Biochemist: The target is Mth938-like domain-containing protein from Betaproteobacteria, possibly just one domain of it.

Target sequence: MKLQPDKSNAPTINAYDRAWIEVNGVRHEQSLFVSSLPDVPPAAWATGHFEALSASDFSPWAQSGAELILFGSGHKLRFAKPQWLQDLITRGVGVETMDTAAACRTYNILASEGRKVVALLLIES

Starting binder: NRREAILREAEALIRIRMKNFFETLLAALREAGGDEEAIREILREHEERFREYMRYIFEYFREKLEQ

Predicted starting complex, target first:
């Protein structure tokens, strides 16, 4: 599915599929984060499946300045476990879980509105 | 104290979840504009996701209180 570019300076998710996500014209085939925070370019995130996630995959974002974390849990909805989110909860940074396609769409909307948002996107093939 | 700490954690998580749910729902509705069918689908999807996540959170904290 292709998405329209927004008018912000934040990275835009241009298109996505089950096995890849395109950000600012660059295709990514591994799980990645996409952020509207300044000087935080898209990069690889998490190295495994949902079952391999841990607090260490989420806690780096607790001091990032993000207002909201979108967790794209892959092709189906699987909620981030509360024990992964302790550092985020302590800092008042919330996590919204949705499937990865929904996270891509929601990220673009929020980033285009100028919100400080980070999408943590699982790609499972 | 242990019970109190668990309940404080639950309150913090629920409060932030409510804020984030509200913000993502409203953003989706703004994007839909006046498209009634899109609005109905957005409301259905967000309601379903909200119910499932709250149920998951309540069970998690209930189990922590039971040890």
């Amino acid at each position: 599915m292709k998405l329209q570019p927004d008018k912000s300076n934040a990275p835009t998710i241009n298109a996505y599929d089950r096995a890849w996500i395109e950000v600012n014209g660059v295709r990514h085939e591994q799980s990645l984060f996409v952020s509207s925070l300044p000087d935080v370019p898209p990069a690889a995130w998490a190295t495994g499946h949902f079952e391999a996630l841990s607090a260490s995959d989420f806690s780096p974002w607790a001091q990032s300045g993000a207002e909201l974390i979108l967790f794209g849990s892959g092709h189906k909805l699987r909620f981030a476990k509360p024990q992964w989110l302790q550092d985020l909860i302590t800092r008042g940074v919330g996590v919204e879980t949705m499937d990865t396609a929904a996270a891509c769409r929601t990220y673009n909307i929020l980033a285009s509105e100028g919100r400080k948002v980070v999408a943590l996107l699982l790609i499972e093939s | 104290n242990r019970r109190e700490a668990i309940l404080r954690e639950a309150e913090a998580l629920i409060r932030i979840r409510m804020k984030n749910f509200f913000e993502t729902l409203l953003a989706a509705l703004r994007e839909a504009g006046g498209d009634e069918e899109a609005i109905r689908e957005i409301l259905r999807e967000h309601e379903e996701r909200f119910r499932e996540y709250m149920r998951y959170i309540f069970e998690y904290f209930r189990e922590k209180l039971e040890q």

Structural biologist: All structures and binding outcomes here are computed predictions, not experimental measurements.

Biochemist: Does the binder change R49→I make a stronger or a weaker binder than the starting design?

Structural biologist: A far weaker one, by prediction. R49, in helix 2, lies against the target's L77 and M98, while the mutant has no reliable placement on the target. Isoleucine suits greasy neighbours, but may lack the reach needed here.

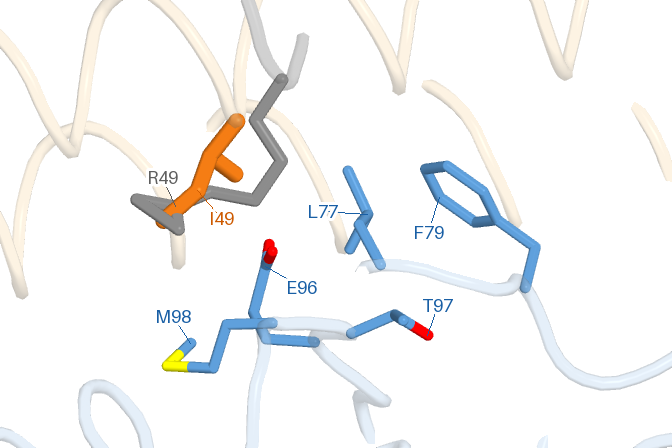
R49→I near the target's L77 and M98, with the old side chain gray, the new one orange and target residues blue. Throughout, dashed lines are the polar contacts of just the one model drawn; a bond that most other predictions lack is treated as absent in the text.

Biochemist: Is the E9→K mutant a tighter or a looser binder?

Structural biologist: Looser, the prediction says. E9, in helix 1, hydrogen-bonds to the target's Q86. With lysine, the binder's position becomes uncertain, perhaps because an amine cannot accept a hydrogen bond as a carboxylate does.

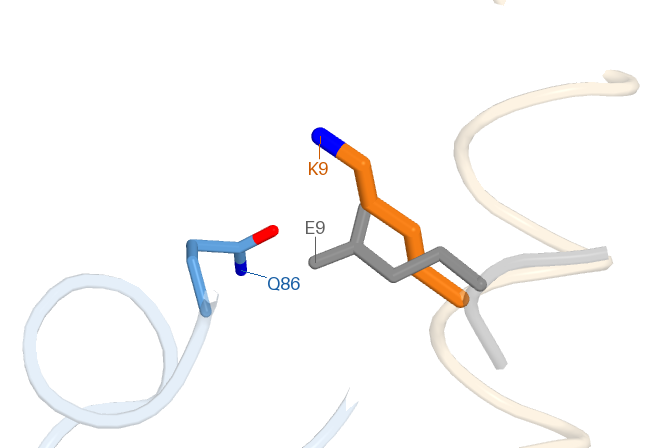
E9→K beside the target's Q86.

Biochemist: Will L13→R let the binder engage the target more strongly?

Structural biologist: Yes, it is predicted to, and this mutant becomes the baseline. L13, in helix 1, rests on the target's P82 and I89. Arginine keeps that packing and adds hydrogen bonds to target Q86 and the P82 backbone, so its long stem and polar tip both seem useful. Elsewhere, binder Y56 gains a hydrogen bond to the target's A80 backbone, and E52 replaces R49 against target L77.

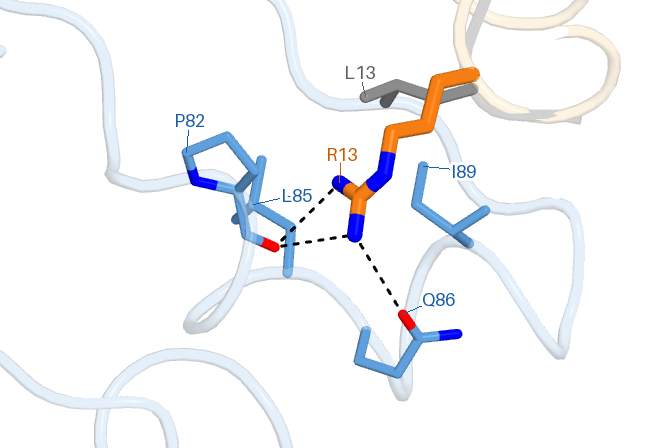
L13→R among the target's P82, L85, Q86 and I89.

Biochemist: Is K19→R stronger or weaker than that baseline?

Structural biologist: Stronger in the prediction, so we carry it forward. K19, in helix 1, has no lasting contact, whereas arginine hydrogen-bonds to the backbone of G92 in a target loop. Its broad guanidinium group probably reaches the carbonyl more readily. The gain comes despite binder T24 losing touch with target E96.

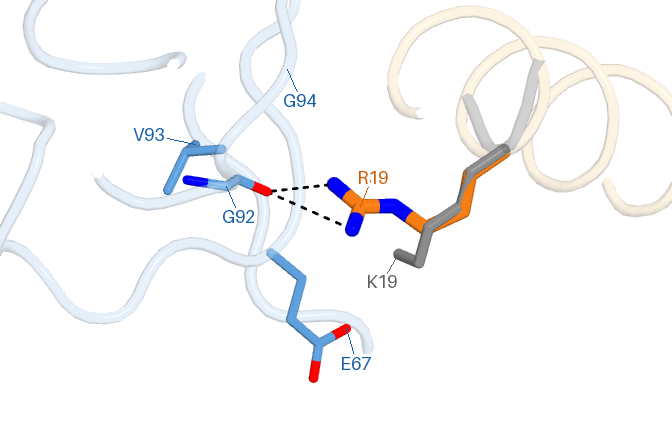
K19→R near the target's E67, G92, V93 and G94.

Biochemist: Does E9→D bind more tightly or more loosely?

Structural biologist: Much more loosely, as modelled. E9 now only grazes the target's Q86, yet shortening it leaves no dependable bound arrangement. Charge alone evidently isn't enough, and so faint a contact doesn't explain the size of the drop.

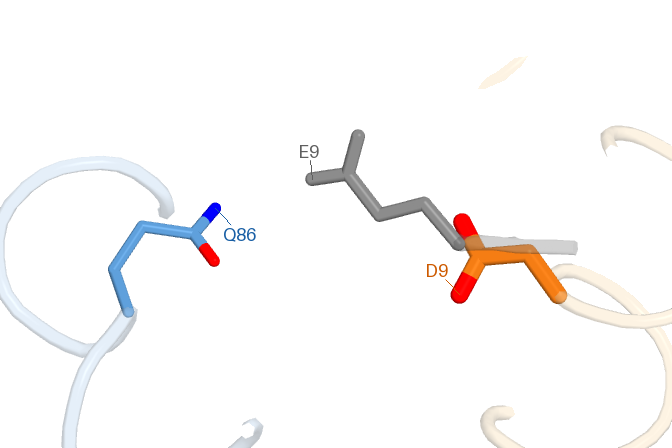
E9→D beside the target's Q86.

Biochemist: Will R17→M strengthen engagement?

Structural biologist: No, predicted binding is far weaker. R17, in helix 1, forms a salt bridge with E96 on a target strand, which neutral methionine merely brushes. Binder R49 takes over the bridge and Y53 hydrogen-bonds to the target's T97 backbone, but R13 loses its bond to target Q86. The rearrangement apparently cannot replace a positive charge at position 17.

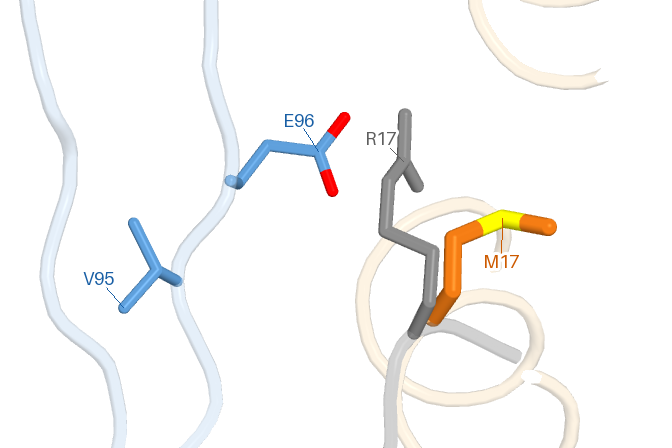
R17→M next to the target's V95 and E96.

Biochemist: Which describes Y53→I, stronger or weaker?

Structural biologist: Much weaker, by prediction. Y53, in helix 2, leans on the target's F79, and the mutant finds no convincing way to dock. A short, branched side chain probably cannot supply the broad surface that one aromatic ring offers another.

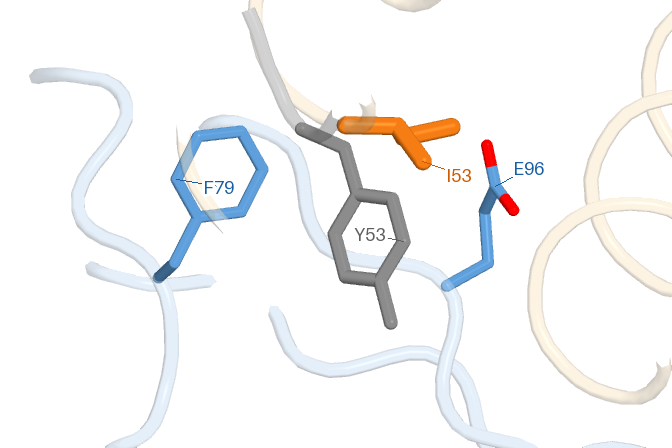
Y53→I, overlaid on the baseline's pose, near the target's F79 and E96.

Biochemist: Is E9→L tighter or looser than the baseline?

Structural biologist: It is expected to be far looser. Glutamate's light touch on target Q86 gives way to an unsettled complex. Lysine, aspartate and leucine all fall short, suggesting that both length and acidity matter, though the contacts don't show why.

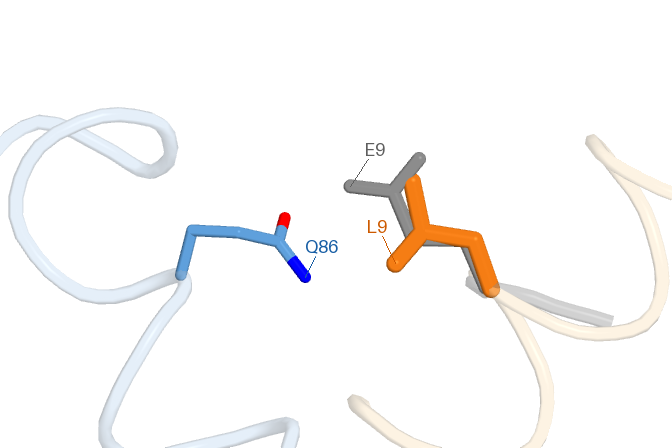
E9→L, overlaid on the baseline's pose, beside the target's Q86.

Biochemist: Will N20→T make the binder engage more strongly?

Structural biologist: Yes, according to the prediction, and it joins the baseline. N20, in helix 1, sits against the target's L68 and G94 and hydrogen-bonds to the G94 backbone. Threonine keeps the packing but bonds to target E96 instead, and also nestles against it. The binder's F21 backbone now hydrogen-bonds to E96 too, and T24 touches it again. A compact side chain with a hydroxyl may let the helix settle around this glutamate.

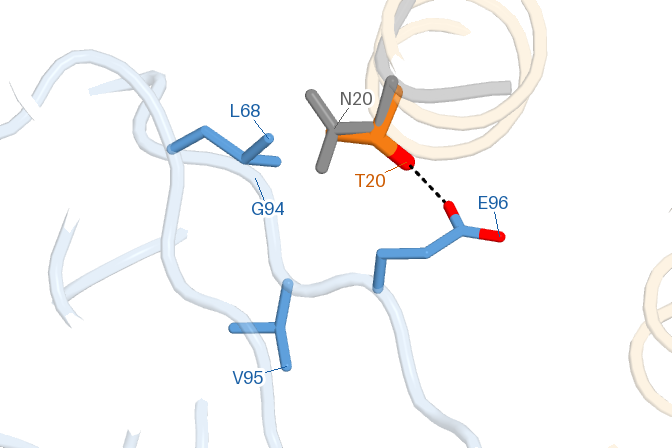
N20→T among the target's L68, G94, V95 and E96.

Biochemist: Does R13→L, restoring the original residue, give a stronger or a weaker binder?

Structural biologist: A weaker one, as computed. Leucine still covers the target's P82 and I89 but cannot make arginine's hydrogen bonds, and F21's backbone bond to target E96 also disappears. Binder E9 bonds to target Q86 again and I16 meets target G94, apparently without making up the loss. We keep R13.

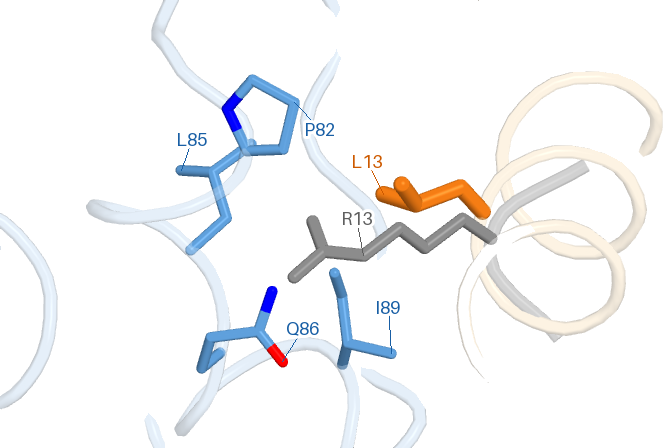
R13→L among the target's P82, L85, Q86 and I89.

Biochemist: Tighter or looser with A12→G?

Structural biologist: Neither; predicted affinity roughly matches the baseline, which keeps alanine. A12, in helix 1, just skims the target's I89, and glycine gives up that contact. The methyl group seems to contribute little.

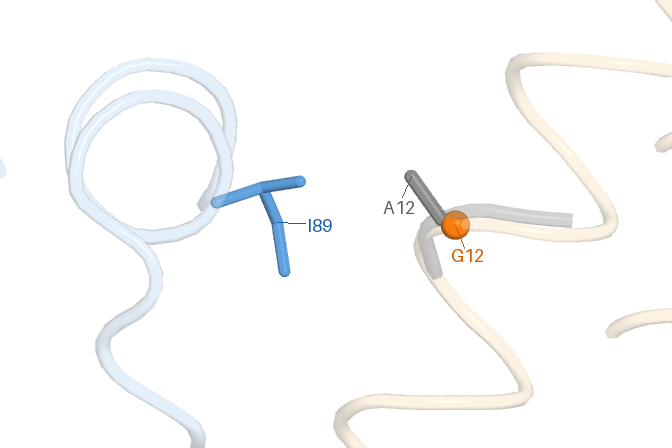
A12→G near the target's I89.

Biochemist: Will E31→D improve engagement?

Structural biologist: No, it is modelled to bind about as strongly, so E31 stays. At this helix 1 position, both acids rest against the target's I109, which suggests the contact tolerates a shorter side chain.

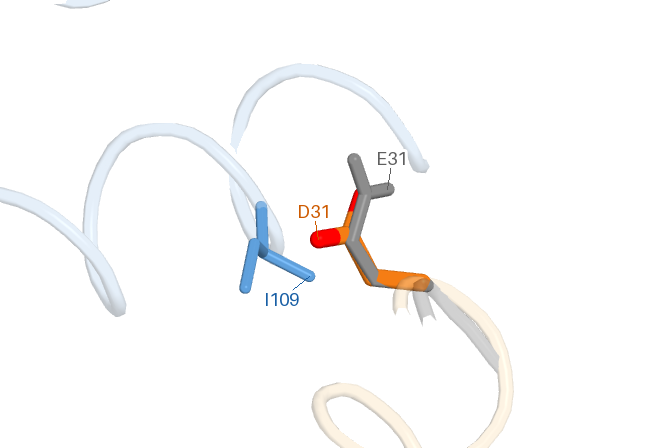
E31→D beside the target's I109.

Biochemist: Is I57→L a stronger or a weaker binder?

Structural biologist: Far weaker, by prediction. I57, in helix 2, has a marginal contact with target P82 that leucine lacks, and F21's backbone bond to target E96 goes as well. Moving the side chain's branch point might disturb how the binder's helices fit together, but that is conjecture.

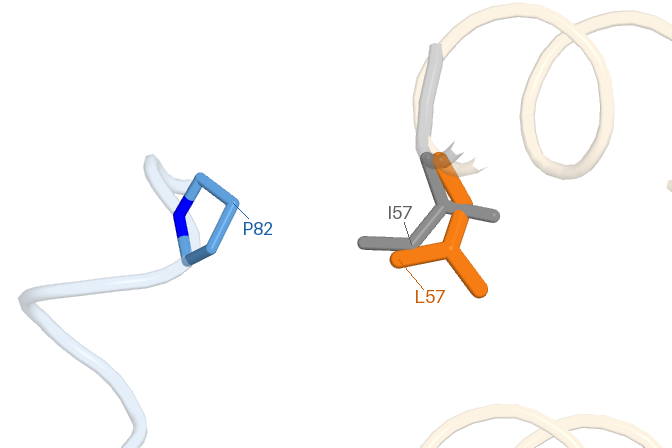
I57→L near the target's P82.

Biochemist: Does K64→E tighten or loosen binding?

Structural biologist: Neither; computed affinity is about the same, and the baseline stands. Late in helix 2, neither residue keeps any contact with the target, which probably explains why reversing the charge matters so little.

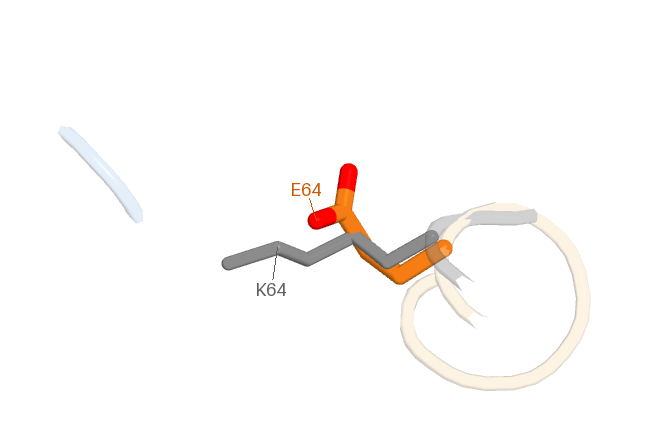
K64→E, with no target residue close enough to draw.

Biochemist: Will R49→T let it engage more strongly?

Structural biologist: No, far less strongly in the prediction. R49 lies along the target's L77 and M98 in this baseline, and with threonine no trustworthy complex emerges. Like isoleucine, threonine is short, uncharged and branched near the backbone, so reach, charge or helix stability could be responsible.

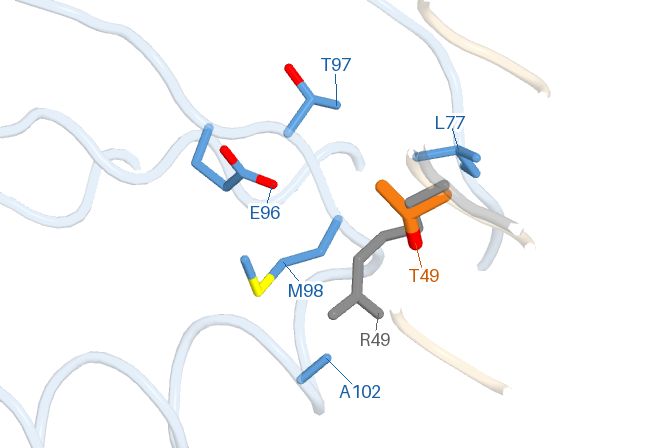
R49→T, overlaid on the baseline's pose, near the target's L77, E96 and M98.

Biochemist: Is F21→E stronger or weaker?

Structural biologist: Much weaker, as predicted. F21, in helix 1, bonds to target E96 through its backbone, which glutamate could also do, yet the mutant has no well-defined binding position. The new acid may repel E96, or the ring may be needed to support the binder's fold.

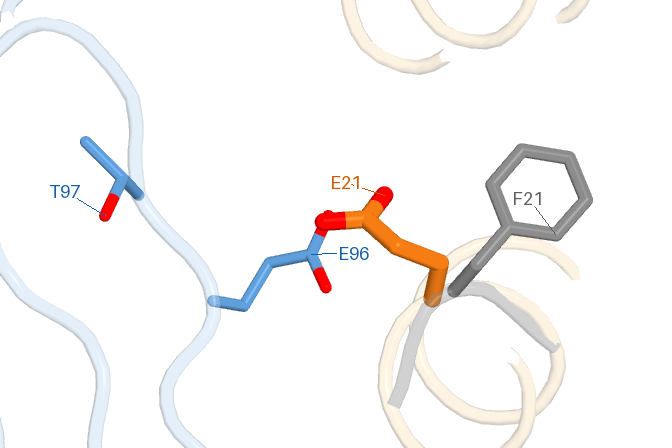
F21→E, overlaid on the baseline's pose, near the target's E96 and T97.

Biochemist: Which design is best overall?

Structural biologist: The one carrying L13→R, K19→R and N20→T. It is predicted to bind far better than the start, with a confidently modelled interface.

Final binder: NRREAILREAEARIRIRMRTFFETLLAALREAGGDEEAIREILREHEERFREYMRYIFEYFREKLEQ

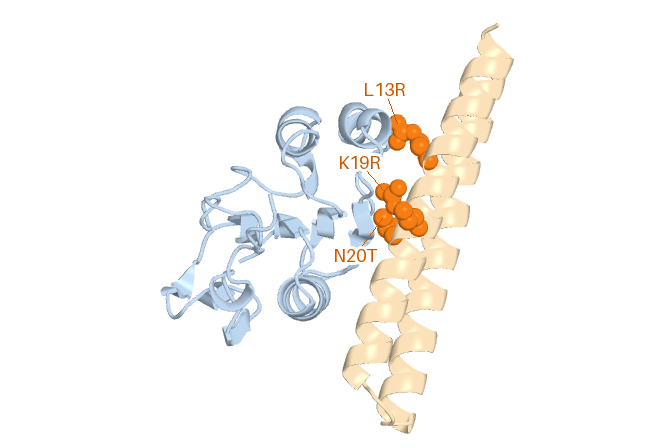
The whole final complex, with the target pale blue, the binder pale orange and side chains that differ from the start as orange spheres.

Biochemist: So what does this target want from a binder?

Structural biologist: The predictions favor a helix 1 that combines packing with well-placed polar groups. Around the target's E96, that means a positive charge at binder position 17 and a small hydroxyl side chain at 20, which also covers target L68 and G94. They favor arginine at 13, lying across target P82 and I89 while bonding to Q86, and at 19, reaching the target's G92 backbone.

On helix 2, they favor a long arginine at 49 against target L77 and M98, and an aromatic ring at 53 against F79. Binder Y56 and Y60 on target P82, I16 on I89 and G92, and R30's salt bridge to E113 also contribute contacts, though no mutant tests them.

The predictions argue against short, branched residues at 49 and 53, losing the charge at 17, or putting an acid at 21. They also favor keeping E9 and I57 despite their slight contacts, while positions 12, 31 and 64 tolerate the changes tried.